The binder covers a mixed surface on a polymerase nucleotidyl transferase domain-containing protein from Methanosarcinales. Helical parts of the site present methionine, phenylalanine and leucine among polar and charged residues, while the adjoining strands and loops add further nonpolar side chains and several aspartates. All structures and binding effects described here are computed estimates and would have to be confirmed by experiment.

Target sequence: MDKEEIIKIIRDEVSKEFGAERIKDVEYFGPCEGDDLDVIVYVEGINERNNDTMGVRMRLFDMFLEMDIDVLLRIARAKDDMCKEVVA

Starting binder sequence: NESSKSFFEAFVEFLSELIDNVKEQPGISKEAIEKLDKLKEEVINVPEGEKDELKELFKEITKVAQ

The predicted pose of the binder on its target:
Amino acid sequence: MDKEEIIKIIRDEVSKEFGAERIKDVEYFGPCEGDDLDVIVYVEGINERNNDTMGVRMRLFDMFLEMDIDVLLRIARAKDDMCKEVVA
Amino acid sequence: NESSKSFFEAFVEFLSELIDNVKEQPGISKEAIEKLDKLKEEVINVPEGEKDELKELFKEITKVAQ
Repeated sequence: MDKEEIIKIIRDEVSKEFGAERIKDVEYFGPCEGDDLDVIVYVEGINERNNDTMGVRMRLFDMFLEMDIDVLLRIARAKDDMCKEVVA
Repeated sequence: NESSKSFFEAFVEFLSELIDNVKEQPGISKEAIEKLDKLKEEVINVPEGEKDELKELFKEITKVAQ
């Protein structure tokens, strides 16, 4: 599976939970540390430890494990620098 | 040094957070809590870079989370 396809799956699931407009950045790198891909999605206004956030991470990790793809996903709260457009 | 978080560290943190989240679910049994506590100890003691062991622990955690 191509990296772009993996990222699309992740963005779609995160968008379903929080809304696409809250996704401020997506970073990915690897494989370089014994995995296939590392992904960090930055979402505005979320709690990283919330049940909703952890649910998305768990579902995606389980899905990629079934595909035999080692994707470590983090969903992080967007920093003030990433949310510059919020200041009106 | 600890200037940035490694992939392995992020995986350990994810599993630890997931365990804590599952333990807080309403209706969880005392037996499930005890399993999760044991699994959390196993997660934090996995040697650096042993990713396959973390994957096995993830599968065990998801069985309890069902």

The design is a 66-residue minibinder that meets the target through its first and third helices. Each round applies one or more changes to the best design so far and is compared with that design.

## Round 1: Phe14Ala

In the prediction, Phe14Ala renders the binder far less sticky toward the target. Binder Phe14, on helix 1, rests against target Met54, Arg57 and Phe61, and with alanine there is no reliable bound arrangement. Removing the ring probably leaves a hole in the interface. The starting design is kept.

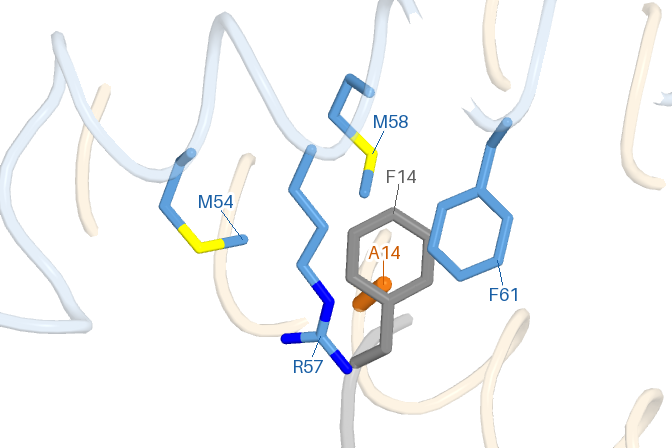
Phe14Ala is shown with the old side chain in gray, the new one in orange, and target Met54, Arg57, Met58 and Phe61 in blue. Each close-up shows one of several predicted models, with close polar atoms joined by dashes; the text counts only contacts that most of the models share.

## Round 2: Ala10Leu

As a result of Ala10Leu, predicted affinity increases. Alanine at this helix 1 position only grazes target Leu72, whereas leucine lies against target Asp38. Binder Phe14 also gains contact with target Leu72, although binder Asn21 loses its packing against target Asn51. The longer side chain plausibly fills spare room beside the target's strands. Leu10 is carried forward.

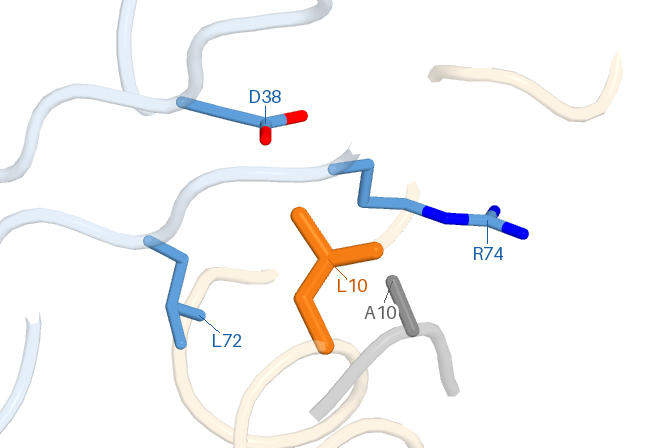
Ala10Leu is shown with target Asp38, Leu72 and Arg74.

## Round 3: Leu18Tyr

Modelling indicates that Leu18Tyr greatly weakens the interface. Leucine on helix 1 touches target Met54 and Met58, but tyrosine keeps only Met58. Nearby, binder Phe14 parts from target Leu72, binder Asn21 from target Met54, and binder Glu17 loses its salt bridge to target Arg57. The bulkier ring may wedge this stretch of helix out of position, and Leu18 stays.

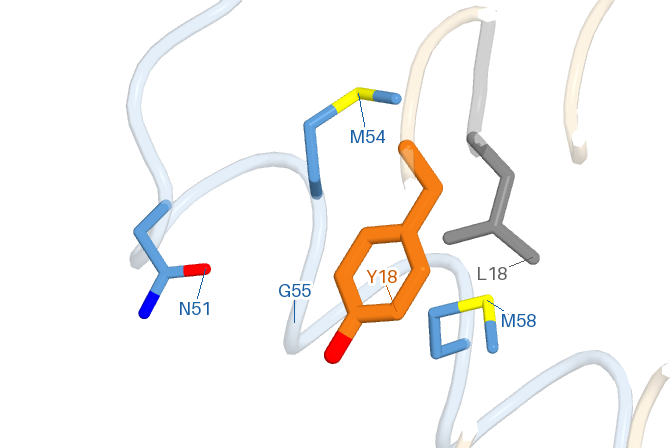
Leu18Tyr is shown with target Asn51, Met54, Gly55 and Met58.

## Round 4: Phe14Gln

With Phe14Gln, the computed affinity of the binder for the target falls sharply. The ring sits among target Arg57, Phe61 and Leu72 in the best design so far, while the glutamine variant cannot be placed with confidence. A flexible polar amide is presumably a poor substitute in these largely nonpolar surroundings. The change is dropped.

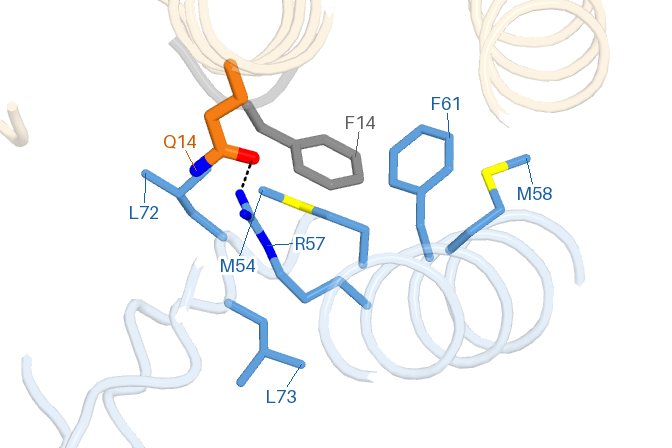
Phe14Gln is shown with target Met54, Arg57, Phe61 and Leu72.

## Round 5: Phe11Leu/Phe58Lys

Phe11Leu/Phe58Lys is predicted to make the binder much less sticky. Binder Phe11 on helix 1 contacts target Phe61, and binder Phe58 on helix 3 spans target Met58, Phe61, Asp62 and Leu65. No dependable complex emerges once both are replaced. A charge on that mostly hydrophobic patch could be costly, but this round cannot separate the two changes, and the pair is set aside.

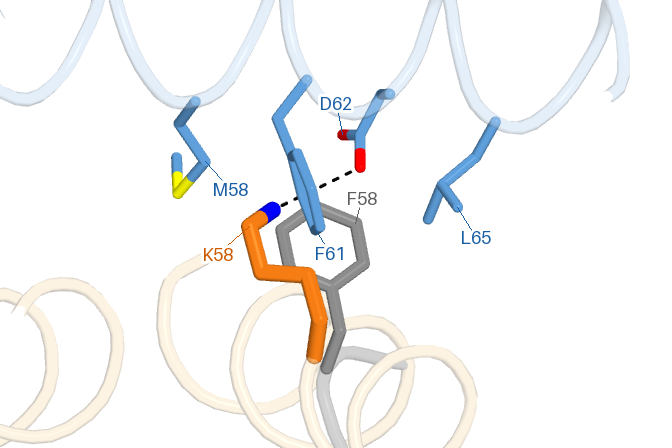
Phe58Lys is shown with target Met58, Phe61, Asp62 and Leu65.

## Round 6: Lys51Tyr/Phe58Met

As a result of Lys51Tyr/Phe58Met, modelled affinity decreases steeply. Binder Lys51 on helix 3 forms salt bridges with target Asp36 and Asp70, which tyrosine cannot do, and methionine lacks the flat face that binder Phe58 lays on the target helix. The variant's position on the target is uncertain. Either loss could be responsible, and neither change is kept.

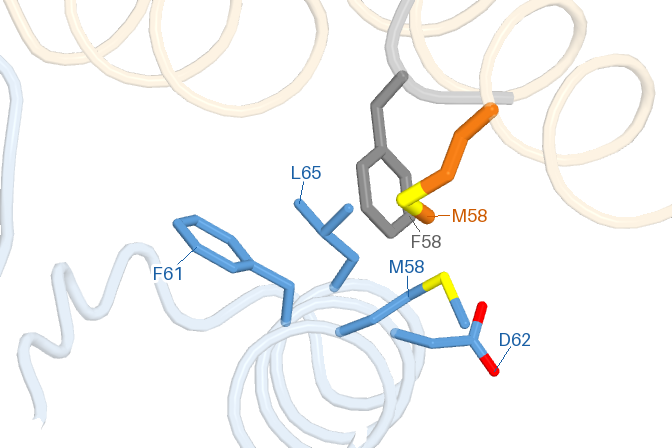
Phe58Met is shown with target Met58, Phe61, Asp62 and Leu65.

## Round 7: Lys55Arg

The model says Lys55Arg weakens the interface. At this helix 3 position, lysine and arginine both lean on target Leu65 and form a salt bridge with target Asp70, so the contacts do not explain the decline. The binder retains Lys55.

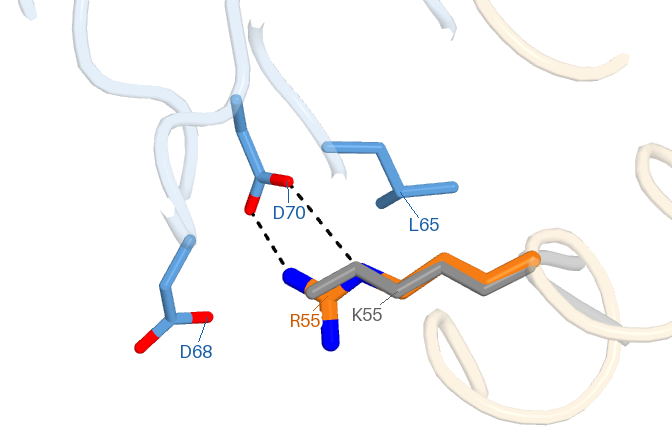
Lys55Arg is shown with target Leu65, Asp68 and Asp70.

## Round 8: Phe8Gln/Glu17Arg

With Phe8Gln/Glu17Arg, expected affinity falls a long way. Both changes lie on helix 1, where position 8 makes no lasting contact with the target before or after. Arginine at position 17 replaces the salt bridge to target Arg57 with a nearby like charge. Binder Phe14 also loses target Leu72, and binder Asn21 loses target Met54. Repulsion is a likely contributor, though an effect of Phe8Gln on the binder's fold cannot be excluded. Both changes are discarded.

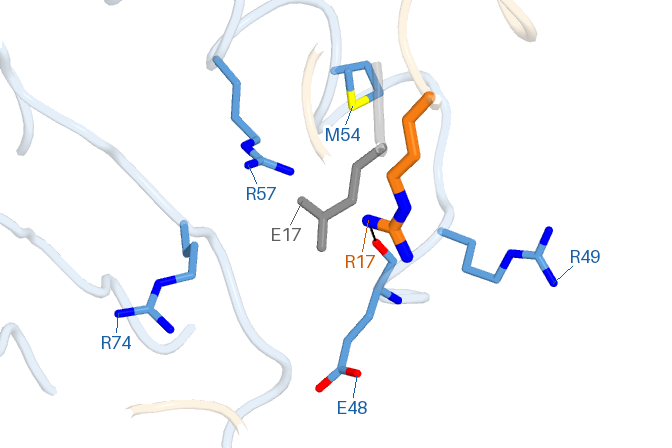
Glu17Arg is shown with target Glu48, Arg49, Met54, Arg57 and Arg74.

## Round 9: Phe14Tyr

As modelled, Phe14Tyr leaves the binder far less sticky toward the target. Tyrosine adds only a hydroxyl to the ring that meets target Arg57, Phe61 and Leu72, yet no trustworthy binding mode results. The site may offer that group neither room nor a hydrogen-bond partner, which suggests that being aromatic is not enough. Phe14 remains.

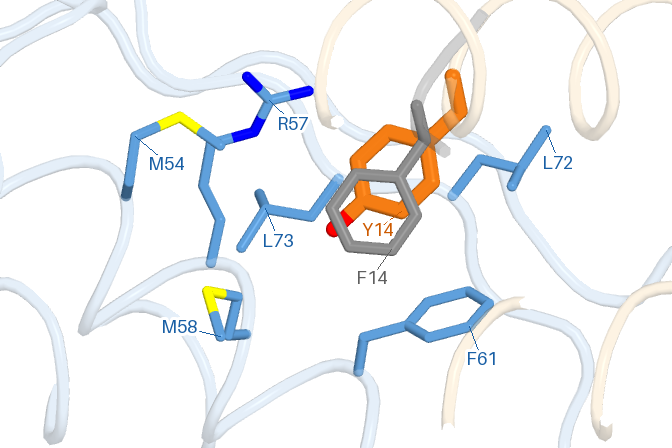
Phe14Tyr is shown with target Met54, Arg57, Phe61 and Leu72.

## Round 10: Asn21Phe

Following Asn21Phe, computed affinity increases. Asparagine, late in helix 1, hydrogen-bonds to target Asn51 and touches target Met54. Phenylalanine gives up the hydrogen bond and lies against both residues, while binder Thr62 loses contact with target Met58. The broader nonpolar surface appears to outweigh these losses. Phe21 joins Leu10 in the best design so far.

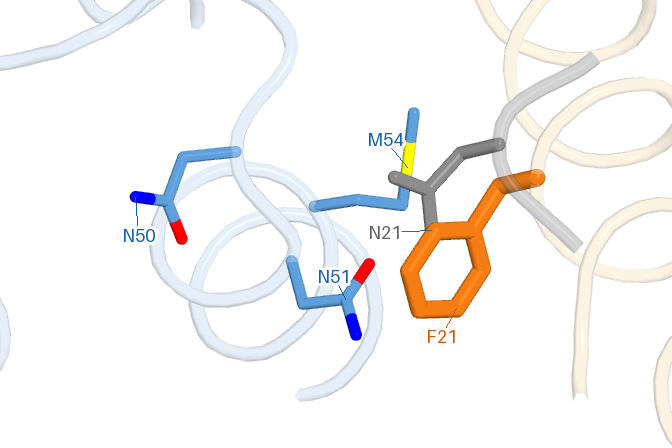
Asn21Phe is shown with target Asn50, Asn51 and Met54.

## Round 11: Glu2Pro/Phe11Leu

According to the model, Glu2Pro/Phe11Leu strengthens the interface. Glu2, in the binder's opening loop, brushes target Phe29 and Arg74, whereas proline has no persistent partner. At binder position 11, leucine keeps target Phe61 but gives up Leu72, and binder Lys59 now reaches target Leu65. These contacts do not clearly explain the gain, and neither change can be credited alone. Both are carried forward. That Leu11 is acceptable here points to Phe58Lys as the likelier problem in round 5.

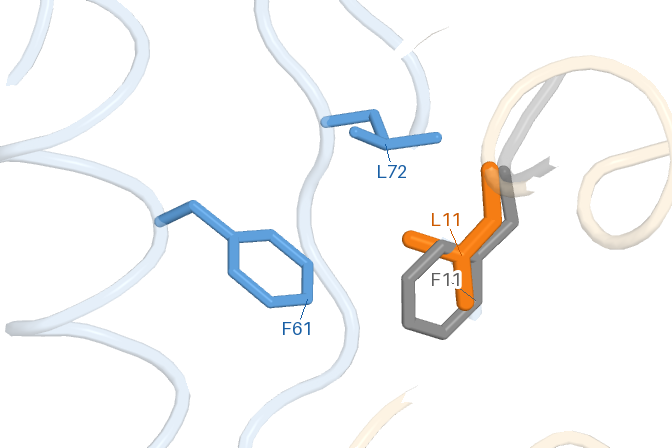
Phe11Leu is shown with target Phe61 and Leu72.

## Round 12: Phe14Leu

With Phe14Leu, predicted affinity drops heavily. Leucine preserves the ring's contacts with target Phe61 and Leu72 but not those with Met54 and Arg57. Among other adjustments, binder Phe7 trades target Asp36 and Val71 for Gly34 and Asp35, and binder Lys59 leaves target Leu65. Leucine is hydrophobic but seems too short to span the site, and it is not adopted.

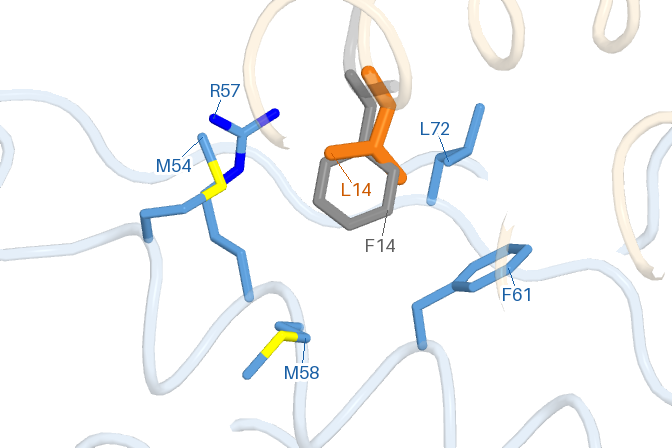
Phe14Leu is shown with target Met54, Arg57, Phe61 and Leu72.

## Round 13: Phe14Ile

In the calculation, Phe14Ile renders the binder much less sticky. Of the ring's target partners, isoleucine keeps only Leu72. The binder shifts on the target, and its Phe7 loses target Asp36 and Val71. A side chain that branches close to the backbone probably cannot reproduce the reach and flat shape of phenylalanine, which is retained.

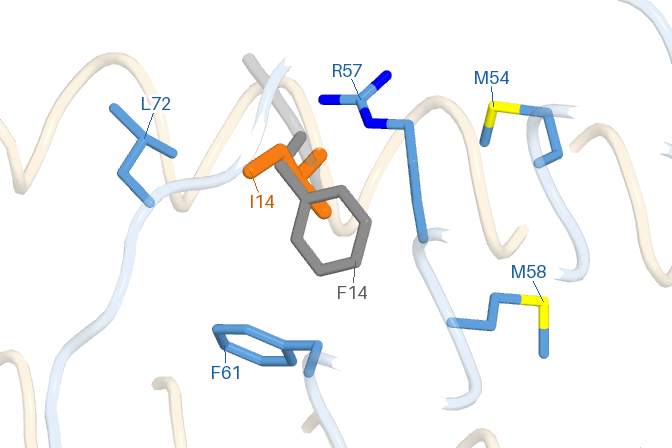
Phe14Ile is shown with target Met54, Arg57, Phe61 and Leu72.

## Round 14: Phe58Asn

As a result of Phe58Asn, expected affinity decreases. Asparagine still touches target Phe61 and forms a hydrogen bond with target Asp62, but no longer covers target Met58 and Leu65. New contacts appear between binder Ser3 and target Phe29 and between binder Glu17 and target Met54. These additions apparently do not repay the lost nonpolar packing, so Phe58 stays.

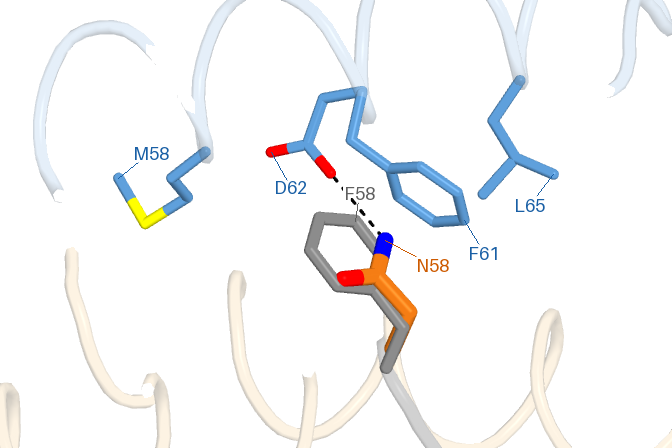
Phe58Asn is shown with target Met58, Phe61, Asp62 and Leu65.

## Round 15: Phe7Arg

Modelling suggests that Phe7Arg leaves the interface about as strong as before. Phenylalanine, early in helix 1, rests on target Asp36, Leu37, Asp70, Val71 and Leu72. Arginine instead forms salt bridges with target Asp36, Asp38 and Asp70, hydrogen-bonds to the Asp70 backbone, and lies along Asp38 and Leu72. Binder Lys51 meanwhile loses its bridge to target Asp70. That loss, reduced packing and the cost of stripping water from charges may cancel the gains. The change is not carried forward.

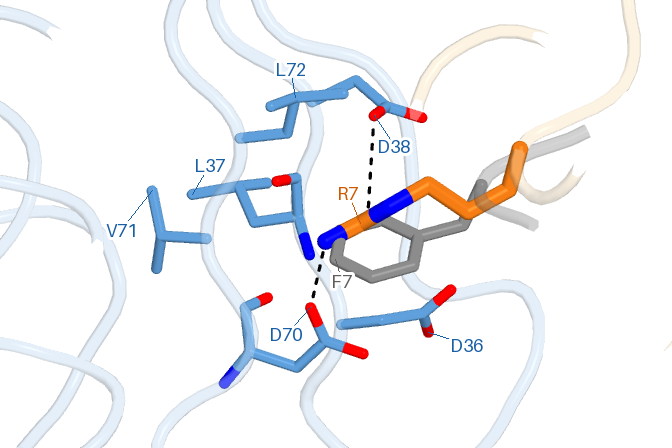
Phe7Arg is shown with target Asp36, Leu37, Asp38, Asp70, Val71 and Leu72.

## Round 16: Phe58Leu

With Phe58Leu, modelled affinity falls sharply. Leucine holds on to target Phe61 but loses Met58, Asp62 and Leu65. Binder Lys59 also parts from target Leu65, although binder Phe14 picks up target Met58. Like asparagine, leucine covers less of the patch than the ring does, and its lack of a compensating hydrogen bond may explain the larger penalty. The change is rejected.

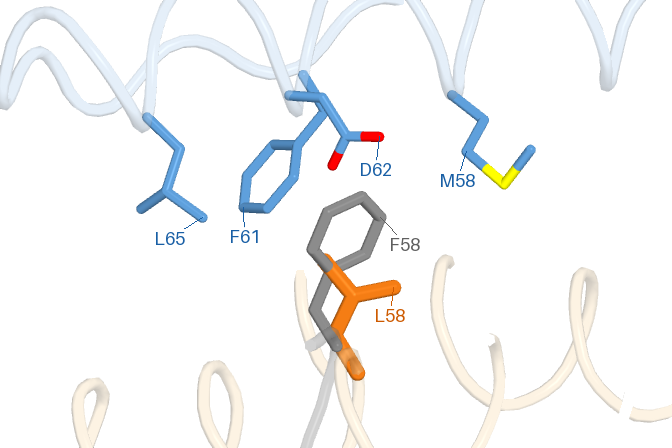
Phe58Leu is shown with target Met58, Phe61, Asp62 and Leu65.

## Round 17: Lys59Met

Lys59Met is predicted to make the binder neither appreciably more nor less sticky. Lysine on helix 3 rests against target Leu65, which methionine only skims. This contact probably contributes little, and Lys59 is left in place.

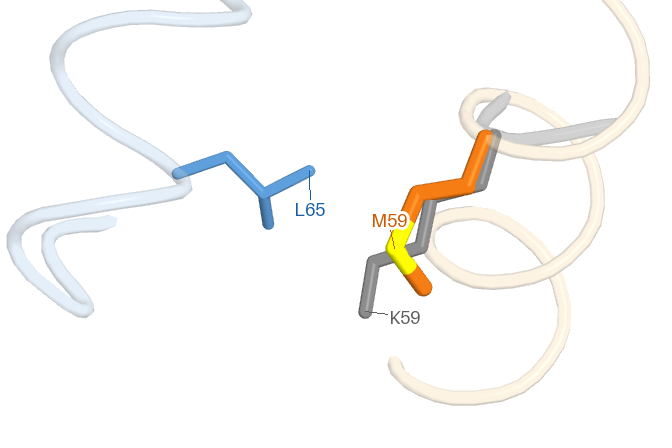
Lys59Met is shown with target Leu65.

## The best design and the target's preferences

The best design overall is the one from round 11, which carries Glu2Pro/Ala10Leu/Phe11Leu/Asn21Phe. It is predicted to bind far better than the starting design, and its interface is modelled with confidence.

Final binder sequence: NPSSKSFFELLVEFLSELIDFVKEQPGISKEAIEKLDKLKEEVINVPEGEKDELKELFKEITKVAQ

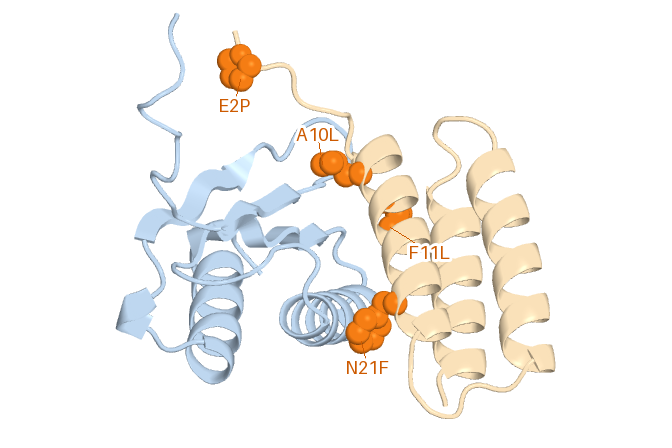
The whole final complex is shown with the target in pale blue, the binder in pale orange, and the side chains that differ from the start as orange spheres.

The predictions favor a binder anchored by phenylalanine at positions 14 and 58, both touching target Phe61. Binder Phe14 reaches from the target's helical Met54 and Arg57 to Leu72 on a strand, and alanine, glutamine, tyrosine, leucine and isoleucine all fare far worse. Binder Phe58 extends from target Met58 to Leu65, a patch that neither asparagine nor leucine covers.

Around these anchors, the predictions favor nonpolar side chains sized to the available space: leucine at binder position 10 beside the target's strands, leucine rather than tyrosine at 18 over target Met54 and Met58, and phenylalanine at 21 against target Asn51 and Met54. Leucine at 11 and proline at 2 are supported only as a pair. Complementary charges also appear worth keeping, with binder Glu17 facing target Arg57 and binder Lys51 and Lys55 facing target Asp70, although the evidence for positions 17 and 51 comes from combined changes. There is more freedom at binder position 7, which takes phenylalanine or arginine, and at 59, which takes lysine or methionine.

The predictions argue against shrinking either anchor or making it more polar, against arginine in place of binder Lys55 and, less certainly, against a positive charge beside target Arg57.